# A minibinder meets a winged helix protein

Our target is a winged helix DNA-binding protein from Sphingomonas, or possibly one domain of it. The site is mostly helical, with a few connecting loops, and it mixes hydrophobic side chains with charges of both signs.

Here is the target sequence: MQSPELRTRVDEALGRCLKAVLSDNPGVSTVTQFVRAELKARACRGQIFDTDLFRDPAWDMLLDLYDAHSAGRVISVSSLCIAANVPATTGLRYVAAMEREGLVSRRRDKSDHRRVLIEASPSALAGVERVALRFAQAT

And here is our starting design, a minibinder of 84 residues in three helices: GPDEGKIPLSMPQIARLVRLTVMAAKEIVRDWTKDLGPGEKKRKKEEIKEMVLEEWRRRAEAVVTRRRARIIMRRLRRALRIHL

Backbone model:
């Protein structure tokens, strides 16, 4: 028999999570439509072929960083790895590679020196939008 | 149809939802295990993971379109295993 207090705590937390996600994304744009279609098509590949070979953590990370930027939110590297559904060691490797390519930049959180913050570069954000607009033109 | 009135969350929204859920679950695990020994802590952590998944299954079926709900559940199960 599960603790009623624990179940209530879980239920309330999940409700807050859903509410936050819904309230931070007020409209649908051409970029959002592209992101939805892209992720939908890509999500099927691993299931159909039963493999992780088609996963693209870097692109998933850029999409998450784009969403955070549009919402005015700050993201830590650890939070980004959770969102990209990769282990921390794998995620750090991708972050380092993306930083070398000029797609992201990291900085230490001054209020909590154990946190490393990350954001997409302006050119990376523009790149996501340019890709989305090219897809919209093709359809 | 079966998805009438439900929300087709975008993939960025799903990613954020999974992130927030894992962060909340970590907080709950911390609060409910702070005075437990290692064996009890591990067992309680697994209980919390399963409770989160079950509560999300109910919510997703009620609010989110079927395909997007399946994506949420698959990604959440993986994220809880990896990060919690």
């Amino acid at each position: 028999m599960q603790s009623p207090e624990l179940r209530t705590r879980v239920d309330e937390a999940l409700g807050r999570c859903l509410k936050a996600v819904l309230s931070d994304n007020p409209g649908v744009s051409t970029v959002t439509q592209f992101v939805r279609a892209e992720l939908k098509a890509r999500a099927c590949r691993g299931q159909i072929f039963d493999t992780d070979l088609f996963r693209d953590p870097a692109w998933d990370m850029l999409l998450d960083l784009y969403d955070a930027h549009s919402a005015g939110r700050v993201i830590s590297v650890s939070s980004l790895c959770i969102a990209a559904n990769v282990p921390a060691t794998t995620g750090l490797r991708y972050v380092a590679a993306m930083e070398r390519e000029g797609l992201v930049s990291r900085r230490r959180d001054k209020s909590d020196h154990r946190r490393v913050l990350i954001e997409a570069s302006p050119s990376a954000l523009a790149g996501v939008e340019r890709v989305a607009l090219r897809f919209a033109q093709a359809t | 149809g079966p998805d009438e009135g439900k929300i087709p969350l975008s993939m960025p929204q799903i990613a954020r939802l999974v992130r927030l859920t894992v962060m909340a679950a970590k907080e709950i695990v911390r609060d409910w295990t702070k005075d437990l020994g290692p064996g009890e802590k591990k067992r309680k952590k697994e209980e919390i993971k399963e409770m989160v998944l079950e509560e999300w299954r109910r919510r997703a079926e009620a609010v989110v379109t079927r395909r997007r709900a399946r994506i949420i559940m698959r990604r959440l199960r993986r994220a809880l295993r990896i990060h919690l």

Every structure and binding outcome we discuss is a prediction from a modeled interface, and none is measured. Each round makes changes to the best design so far, which we call the reference, and is judged against it.

## The target's N-terminal helix and the binder's third helix

Round 1 is W32Y, and for binding to the target it is predicted to be inconsequential. The tryptophan, on binder helix 1, lies against target E5, L6 and R9. The smaller tyrosine keeps only L6, which suggests that an aromatic ring on that leucine is enough. The starting design remains our reference.

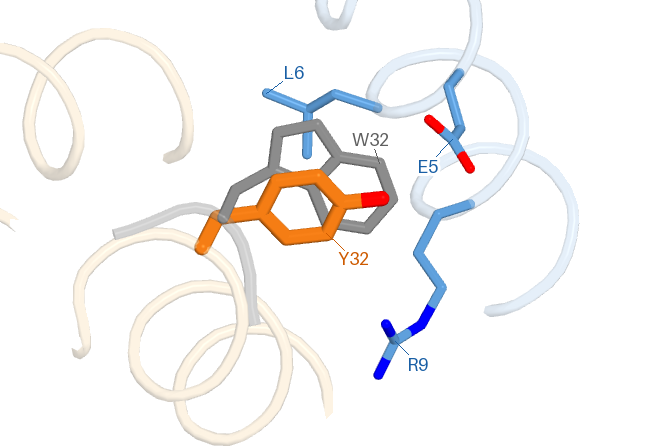
W32Y beside target E5, L6 and R9, with the old side chain gray, the new one orange and target residues blue. Only one of the repeated predictions is pictured each time, with dashes for its possible hydrogen bonds; the discussion ignores those that don't recur across predictions.

In round 2, the model says R67N likely leaves complex formation unaffected. This position is on binder helix 3, where neither arginine nor asparagine holds a steady contact with the target. We keep the arginine.

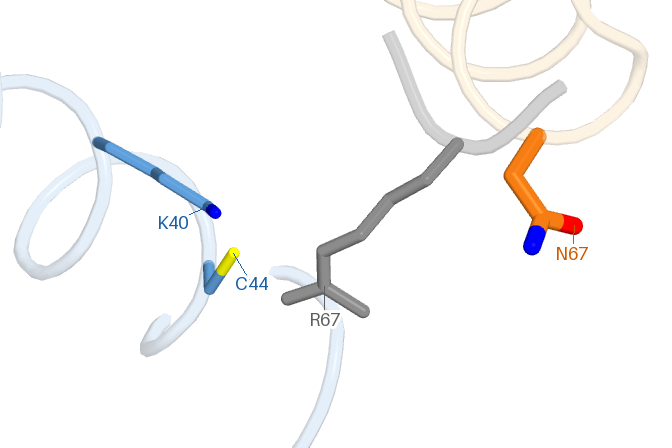
R67N, shown with target K40 and C44.

Round 3 is R78K, and computed against the reference, it comes out flat for binding. One positive side chain replaces another on binder helix 3, and neither engages the target consistently. The reference stands.

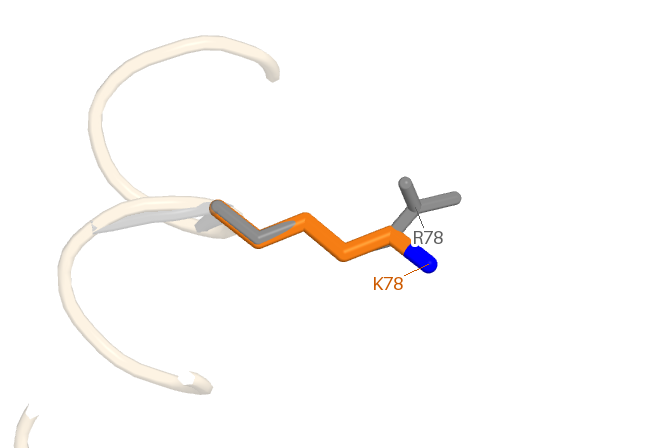
R78K, with the old binder laid onto the new pose and no target residue near enough to draw.

In round 4, E27R appears inconsequential for predicted binding. The glutamate on binder helix 1 forms a salt bridge with target R9, which the arginine only grazes. Binder R16 also loses its bridge to target D24. You might expect a penalty, but exposed charge pairs compete with water and may contribute little here. We leave the change behind.

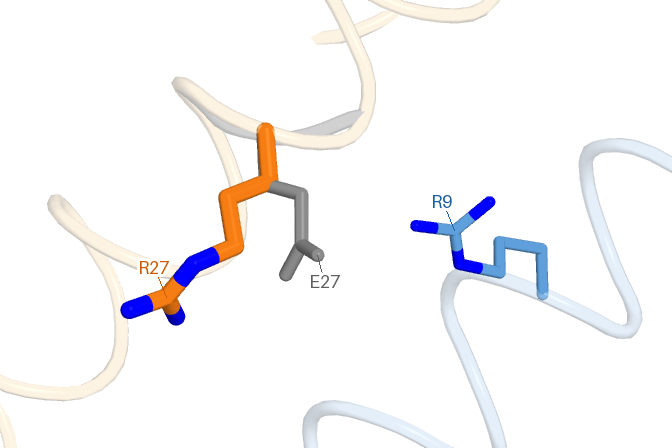
E27R near target R9, with the old binder laid onto the new pose.

Round 5, I7Q+M51F, is classed as affinity-neutral in the prediction. In the binder's opening loop, glutamine rests on target L22 just as isoleucine does. On helix 2, phenylalanine covers the same target L6, R7 and V10 as methionine, one hydrophobic side chain standing in for another. Binder M11 and P12 pick up contacts too, without a clear benefit, and neither change is kept.

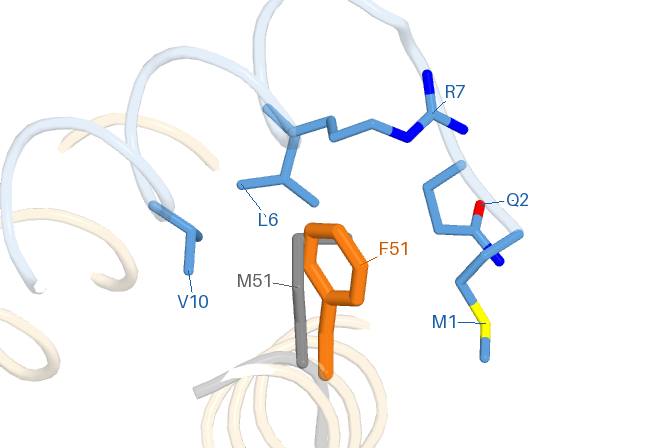
M51F among target M1, Q2, L6, R7 and V10.

Round 6 brings W32Y+H83Y, after which predicted binding is tentatively unchanged. Binder Y32 again reaches only target L6. At the end of helix 3, H83 has no stable partner, whereas tyrosine settles against target C81, I82 and A88 and hydrogen-bonds to the backbone of V86 and A88. Notice that added contacts need not make a better design. The reference stays.

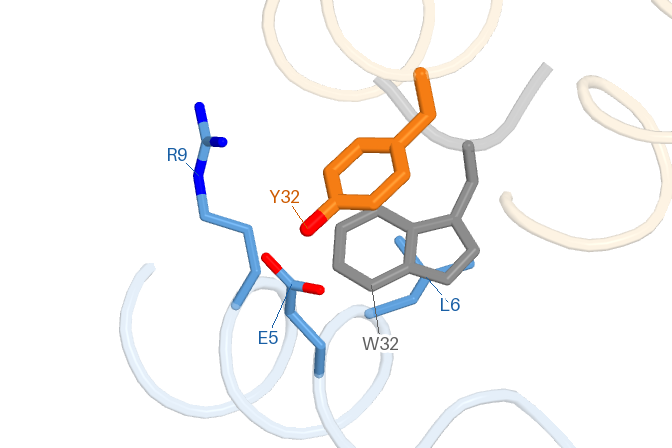
W32Y, shown with target E5, L6 and R9.

Round 7 is D31E+E47Y, and for binding to the target, the computed effect is negligible. On binder helix 1, the longer acid preserves the salt bridge to target R9. On helix 2, E47 only brushes target L6, while tyrosine leans on both Q2 and L6, perhaps too near the edge of the site to matter. We take neither forward.

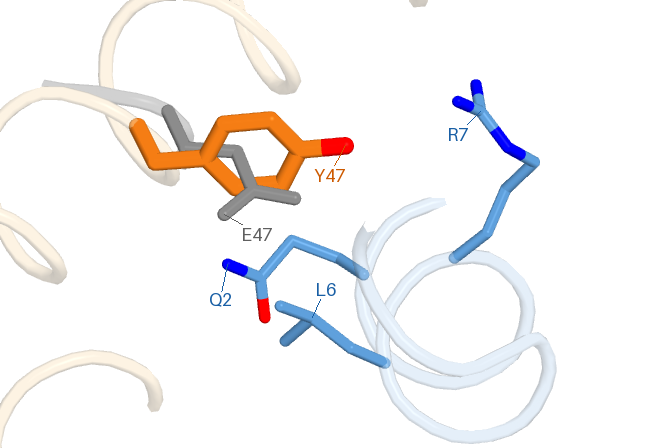
E47Y beside target Q2, L6 and R7.

In round 8, K26I+W32Y likely has no effect on modeled complex formation. Position 26 on binder helix 1 makes no lasting target contact as lysine or isoleucine, and Y32 once more holds target L6 while letting go of E5 and R9. The reference is unchanged.

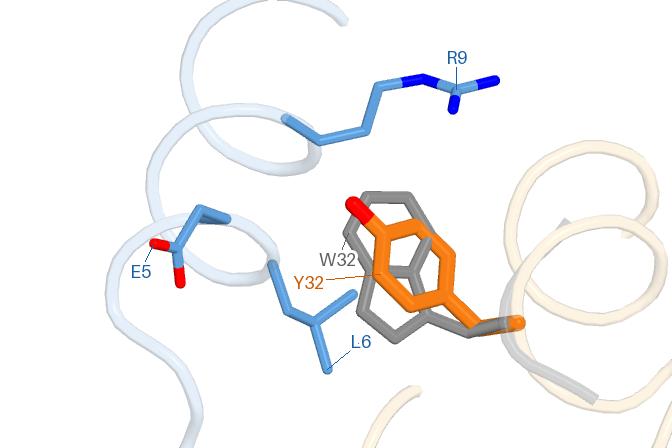
W32Y with target E5, L6 and R9, the old binder laid onto the new pose.

## Along the binder's first helix

Round 9 is L20Y, and its computed binding is level with the reference. Leucine on binder helix 1 touches target C17, and tyrosine extends that to A20 and V21. But the pose shifts, and binder R16 loses both its hydrogen bond to the target A20 backbone and its contact with V21. Gains and losses plausibly cancel, and we keep leucine.

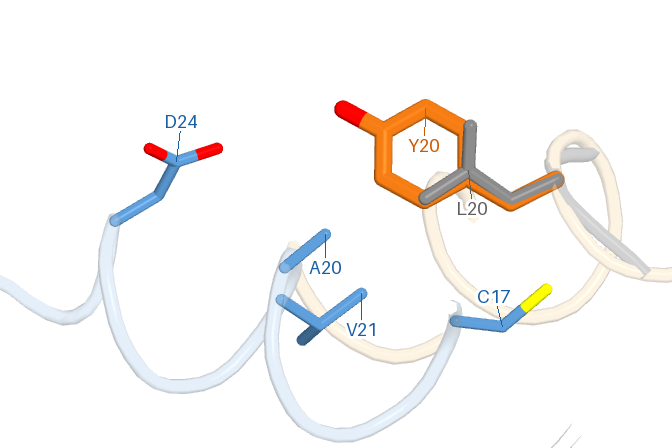
L20Y with target C17, A20, V21 and D24, the old binder laid onto the new pose.

In round 10, L9G+W32H appears detrimental to predicted binding. In the reference, binder L9 sits in the loop, just grazing target L22, while W32 covers target E5, L6 and R9. The variant cannot be placed reliably, so we have no new contacts to read. Glycine may loosen the loop, and histidine offers a smaller, more polar ring, but we cannot separate the two. Both are dropped.

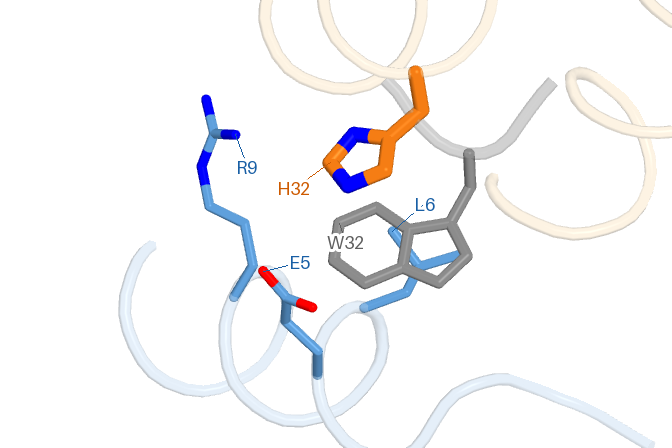
W32H, shown with target E5, L6 and R9.

Round 11, W32F+R75K, is predicted to be affinity-neutral. Phenylalanine keeps the tryptophan's partners, target E5, L6 and R9, which again suggests that a large aromatic ring suits this spot. Position 75 on binder helix 3 has no steady contact either way. As the pose moves, binder V52 and E55 meet target L14, and E55 gives up its salt bridge to target R7. The reference holds.

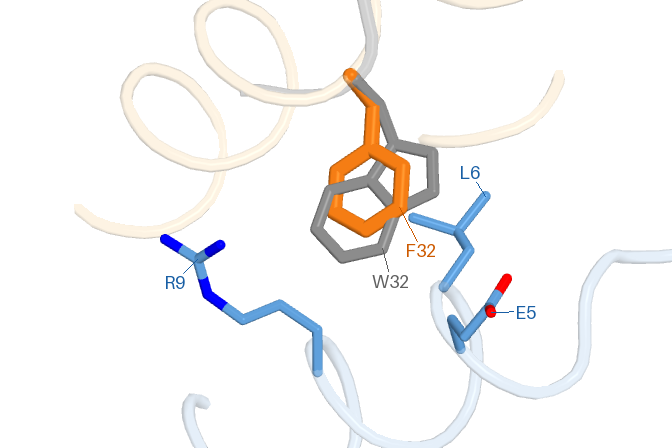
W32F with target E5, L6 and R9, the old binder laid onto the new pose.

After V22L in round 12, modeled binding is, tentatively, the same. Neither side chain at this position on binder helix 1 settles against the target. The pose shifts, but the extra bulk finds no partner, and valine stays.

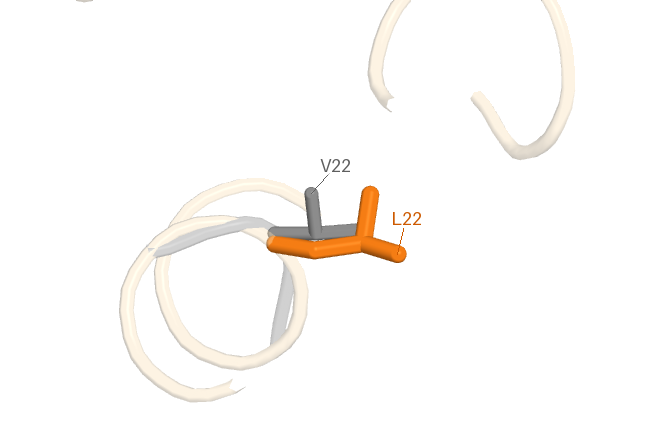
V22L, with the old binder laid onto the new pose and no target residue near enough to draw.

Round 13 is A15F+W56M, and for binding to the target, the pair is predicted to be beneficial. Alanine on binder helix 1 has no steady contact, while phenylalanine reaches target L39, D60, D64 and A83. On helix 2, trading tryptophan for methionine keeps target L14 and releases L18. Binder M11 and P12 also gain contacts around target R36, K40 and A43, while binder I7 leaves target L22 and binder E55 loses its bridge to target R7.

A ring filling space that alanine leaves empty is an attractive explanation, but neither change is tested alone. Both enter the new reference.

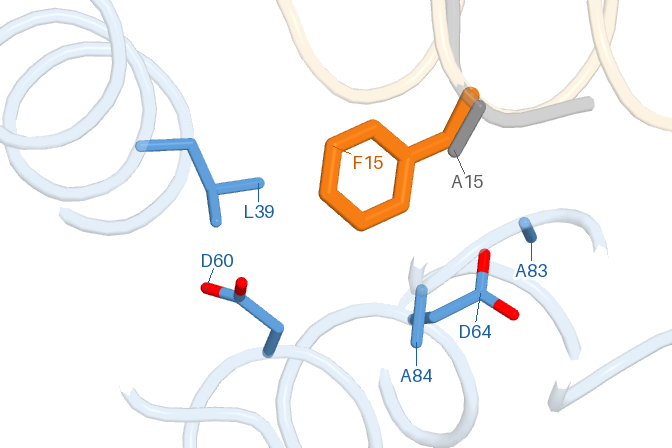
A15F among target L39, D60, D64, A83 and A84.

## Around target K40 and C17

In round 14, the prediction is that R68D likely favors complex formation. Arginine on binder helix 3 lies against target K40, putting two positive charges side by side. Aspartate keeps the contact and forms a salt bridge, so the gain probably comes from turning repulsion into attraction. Target K40 also acquires a hydrogen bond to the binder L9 backbone and a contact with binder R67, although binder S10 and P12 leave target R36. We carry R68D forward.

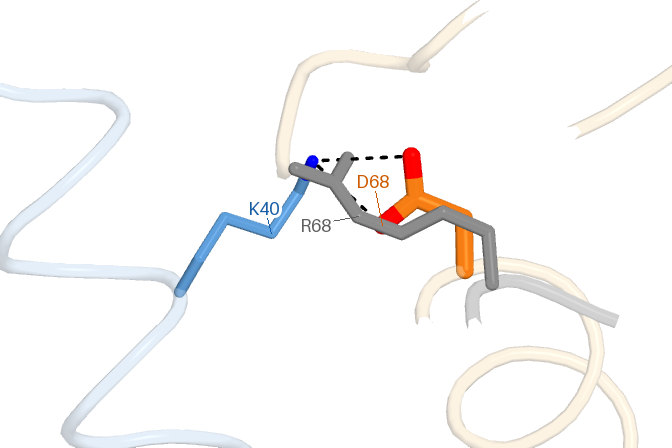
R68D beside target K40.

Round 15 is L17K+W32I, and computed against the reference, it is strongly negative for binding. Both positions are on binder helix 1. L17 nestles against target C17, L18 and V21, and W32 covers target E5, L6 and R9. No dependable pose emerges for the variant. Pushing a charge into a hydrophobic patch could be costly, as could removing the aromatic ring, and we cannot apportion the loss. Neither change survives.

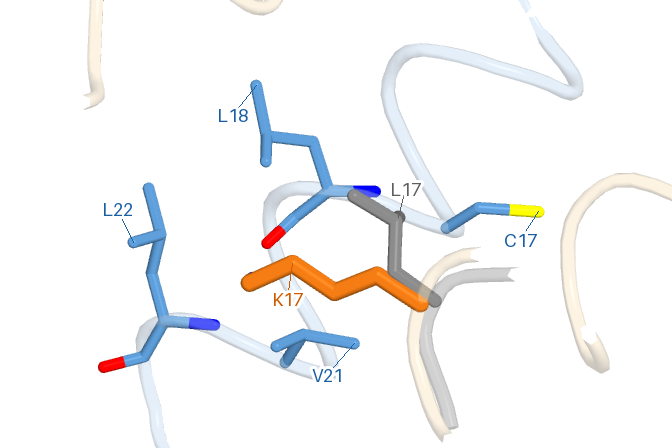
L17K with target C17, L18, V21 and L22, the variant laid onto the earlier design's pose.

In round 16, R67M appears beneficial to predicted binding. Unlike in round 2, this position on binder helix 3 now rests on target K40 and C44. Methionine keeps those same partners, so the contacts alone do not explain the gain. Plausibly it supplies a long, flexible, nonpolar surface without placing a positive charge beside the lysine. R67M joins the reference.

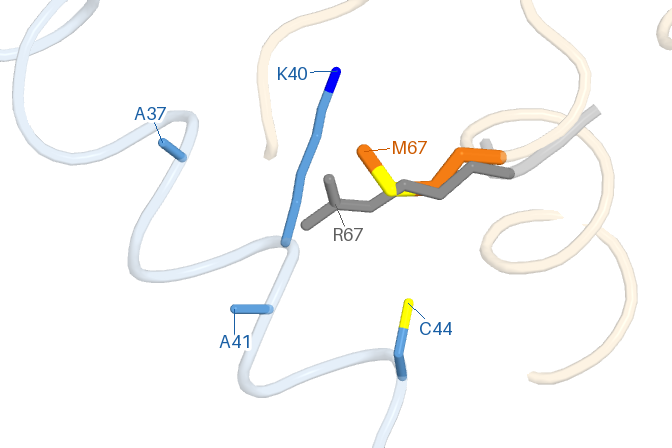
R67M among target A37, K40, A41 and C44.

## The binder's C-terminal tip

Round 17, H83Y, is classed as affinity-reducing in the prediction. In this reference, the histidine on binder helix 3 hydrogen-bonds to the backbone of target C81 and V86 and lies against C81, I82 and P87. Tyrosine bonds to target V86 and A88, giving up the C81 bond and the P87 contact. Elsewhere, binder R19 loses its hydrogen bond to target S79.

Recall that in round 6, alongside W32Y, tyrosine replaces an unengaged histidine. Here it displaces one with established partners, which may explain the difference. We keep histidine.

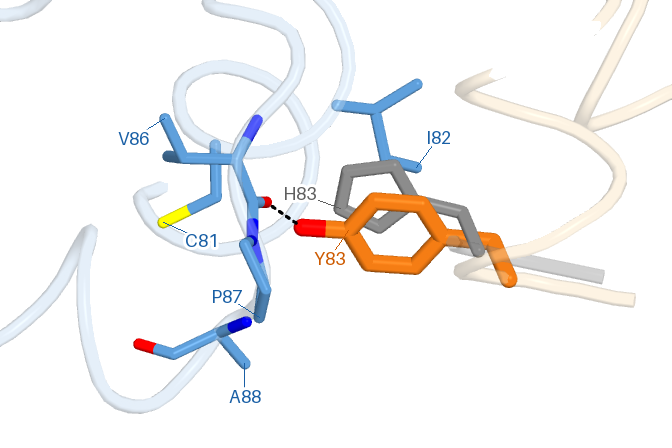
H83Y beside target C81, I82, V86, P87 and A88.

After D68K+H83Y in round 18, binding is expected, tentatively, to be greatly reduced. Lysine replaces the salt bridge to target K40 with a pairing of like charges. Binder L9 loses its backbone hydrogen bond to K40, and binder F15 leaves target D60 and D64. Binder Y83 again bonds to the backbone of target V86 and A88. Since H83Y alone costs less on the same reference, the charge reversal probably accounts for the extra loss. We discard both.

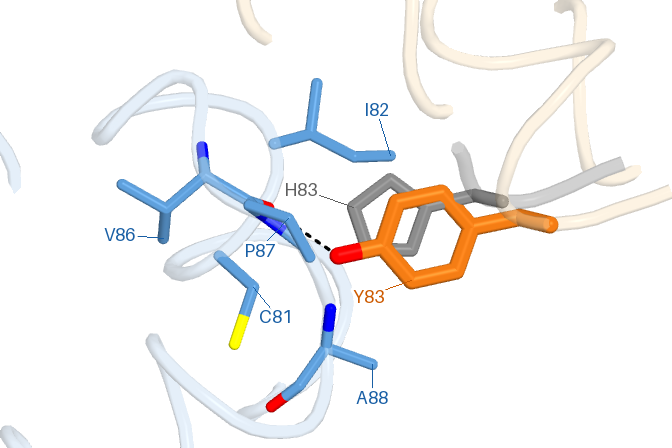
H83Y, shown with target C81, I82, V86, P87 and A88.

## The interface as a whole

The best design is the reference from round 16. It carries A15F+W56M+R67M+R68D, has a confidently modeled interface, and is predicted to bind far better than the starting design.

Here is its sequence: GPDEGKIPLSMPQIFRLVRLTVMAAKEIVRDWTKDLGPGEKKRKKEEIKEMVLEEMRRRAEAVVTRMDARIIMRRLRRALRIHL

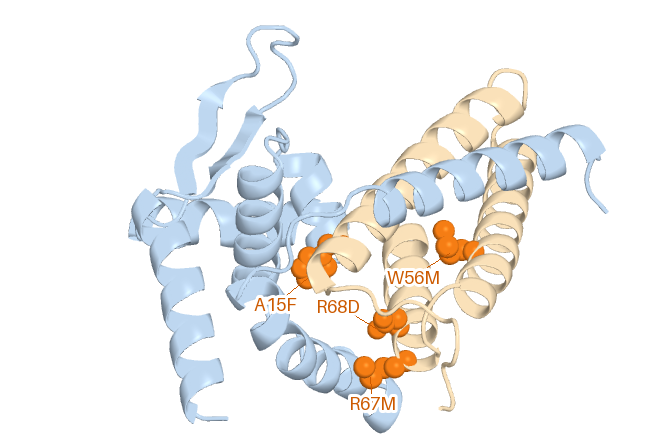
The whole final complex, with the target pale blue, the binder pale orange and side chains that differ from the start as orange spheres.

So what does this target want from a binder? Along its N-terminal helix, the predictions favor hydrophobic cover. Binder L17, L20, I28, I48, M51, V52, M56 and V63 follow the stripe from target L6 to V21, with salt bridges from binder R16, D31 and R59 alongside. At binder position 32, tryptophan, tyrosine and phenylalanine all appear acceptable.

Around target K40, the predictions favor an acid at binder position 68 and a nonpolar methionine at 67, each supported by a change made alone. They also favor phenylalanine at binder position 15, reaching toward target D60 and D64, though that evidence is shared with methionine at 56. Farther along binder helix 3, R74, R75 and R78 pair with target D52 or D60 in the final model, and histidine is preferred to tyrosine at binder position 83, where it bonds to the target backbone.

The predictions argue against a positive charge facing target K40. Less certainly, because these changes come in pairs, they also argue against a charge at binder position 17, glycine at 9, and histidine or isoleucine at 32. The binder they favor keeps its hydrophobic face intact and meets the target's lysine with an acid and a nonpolar neighbor.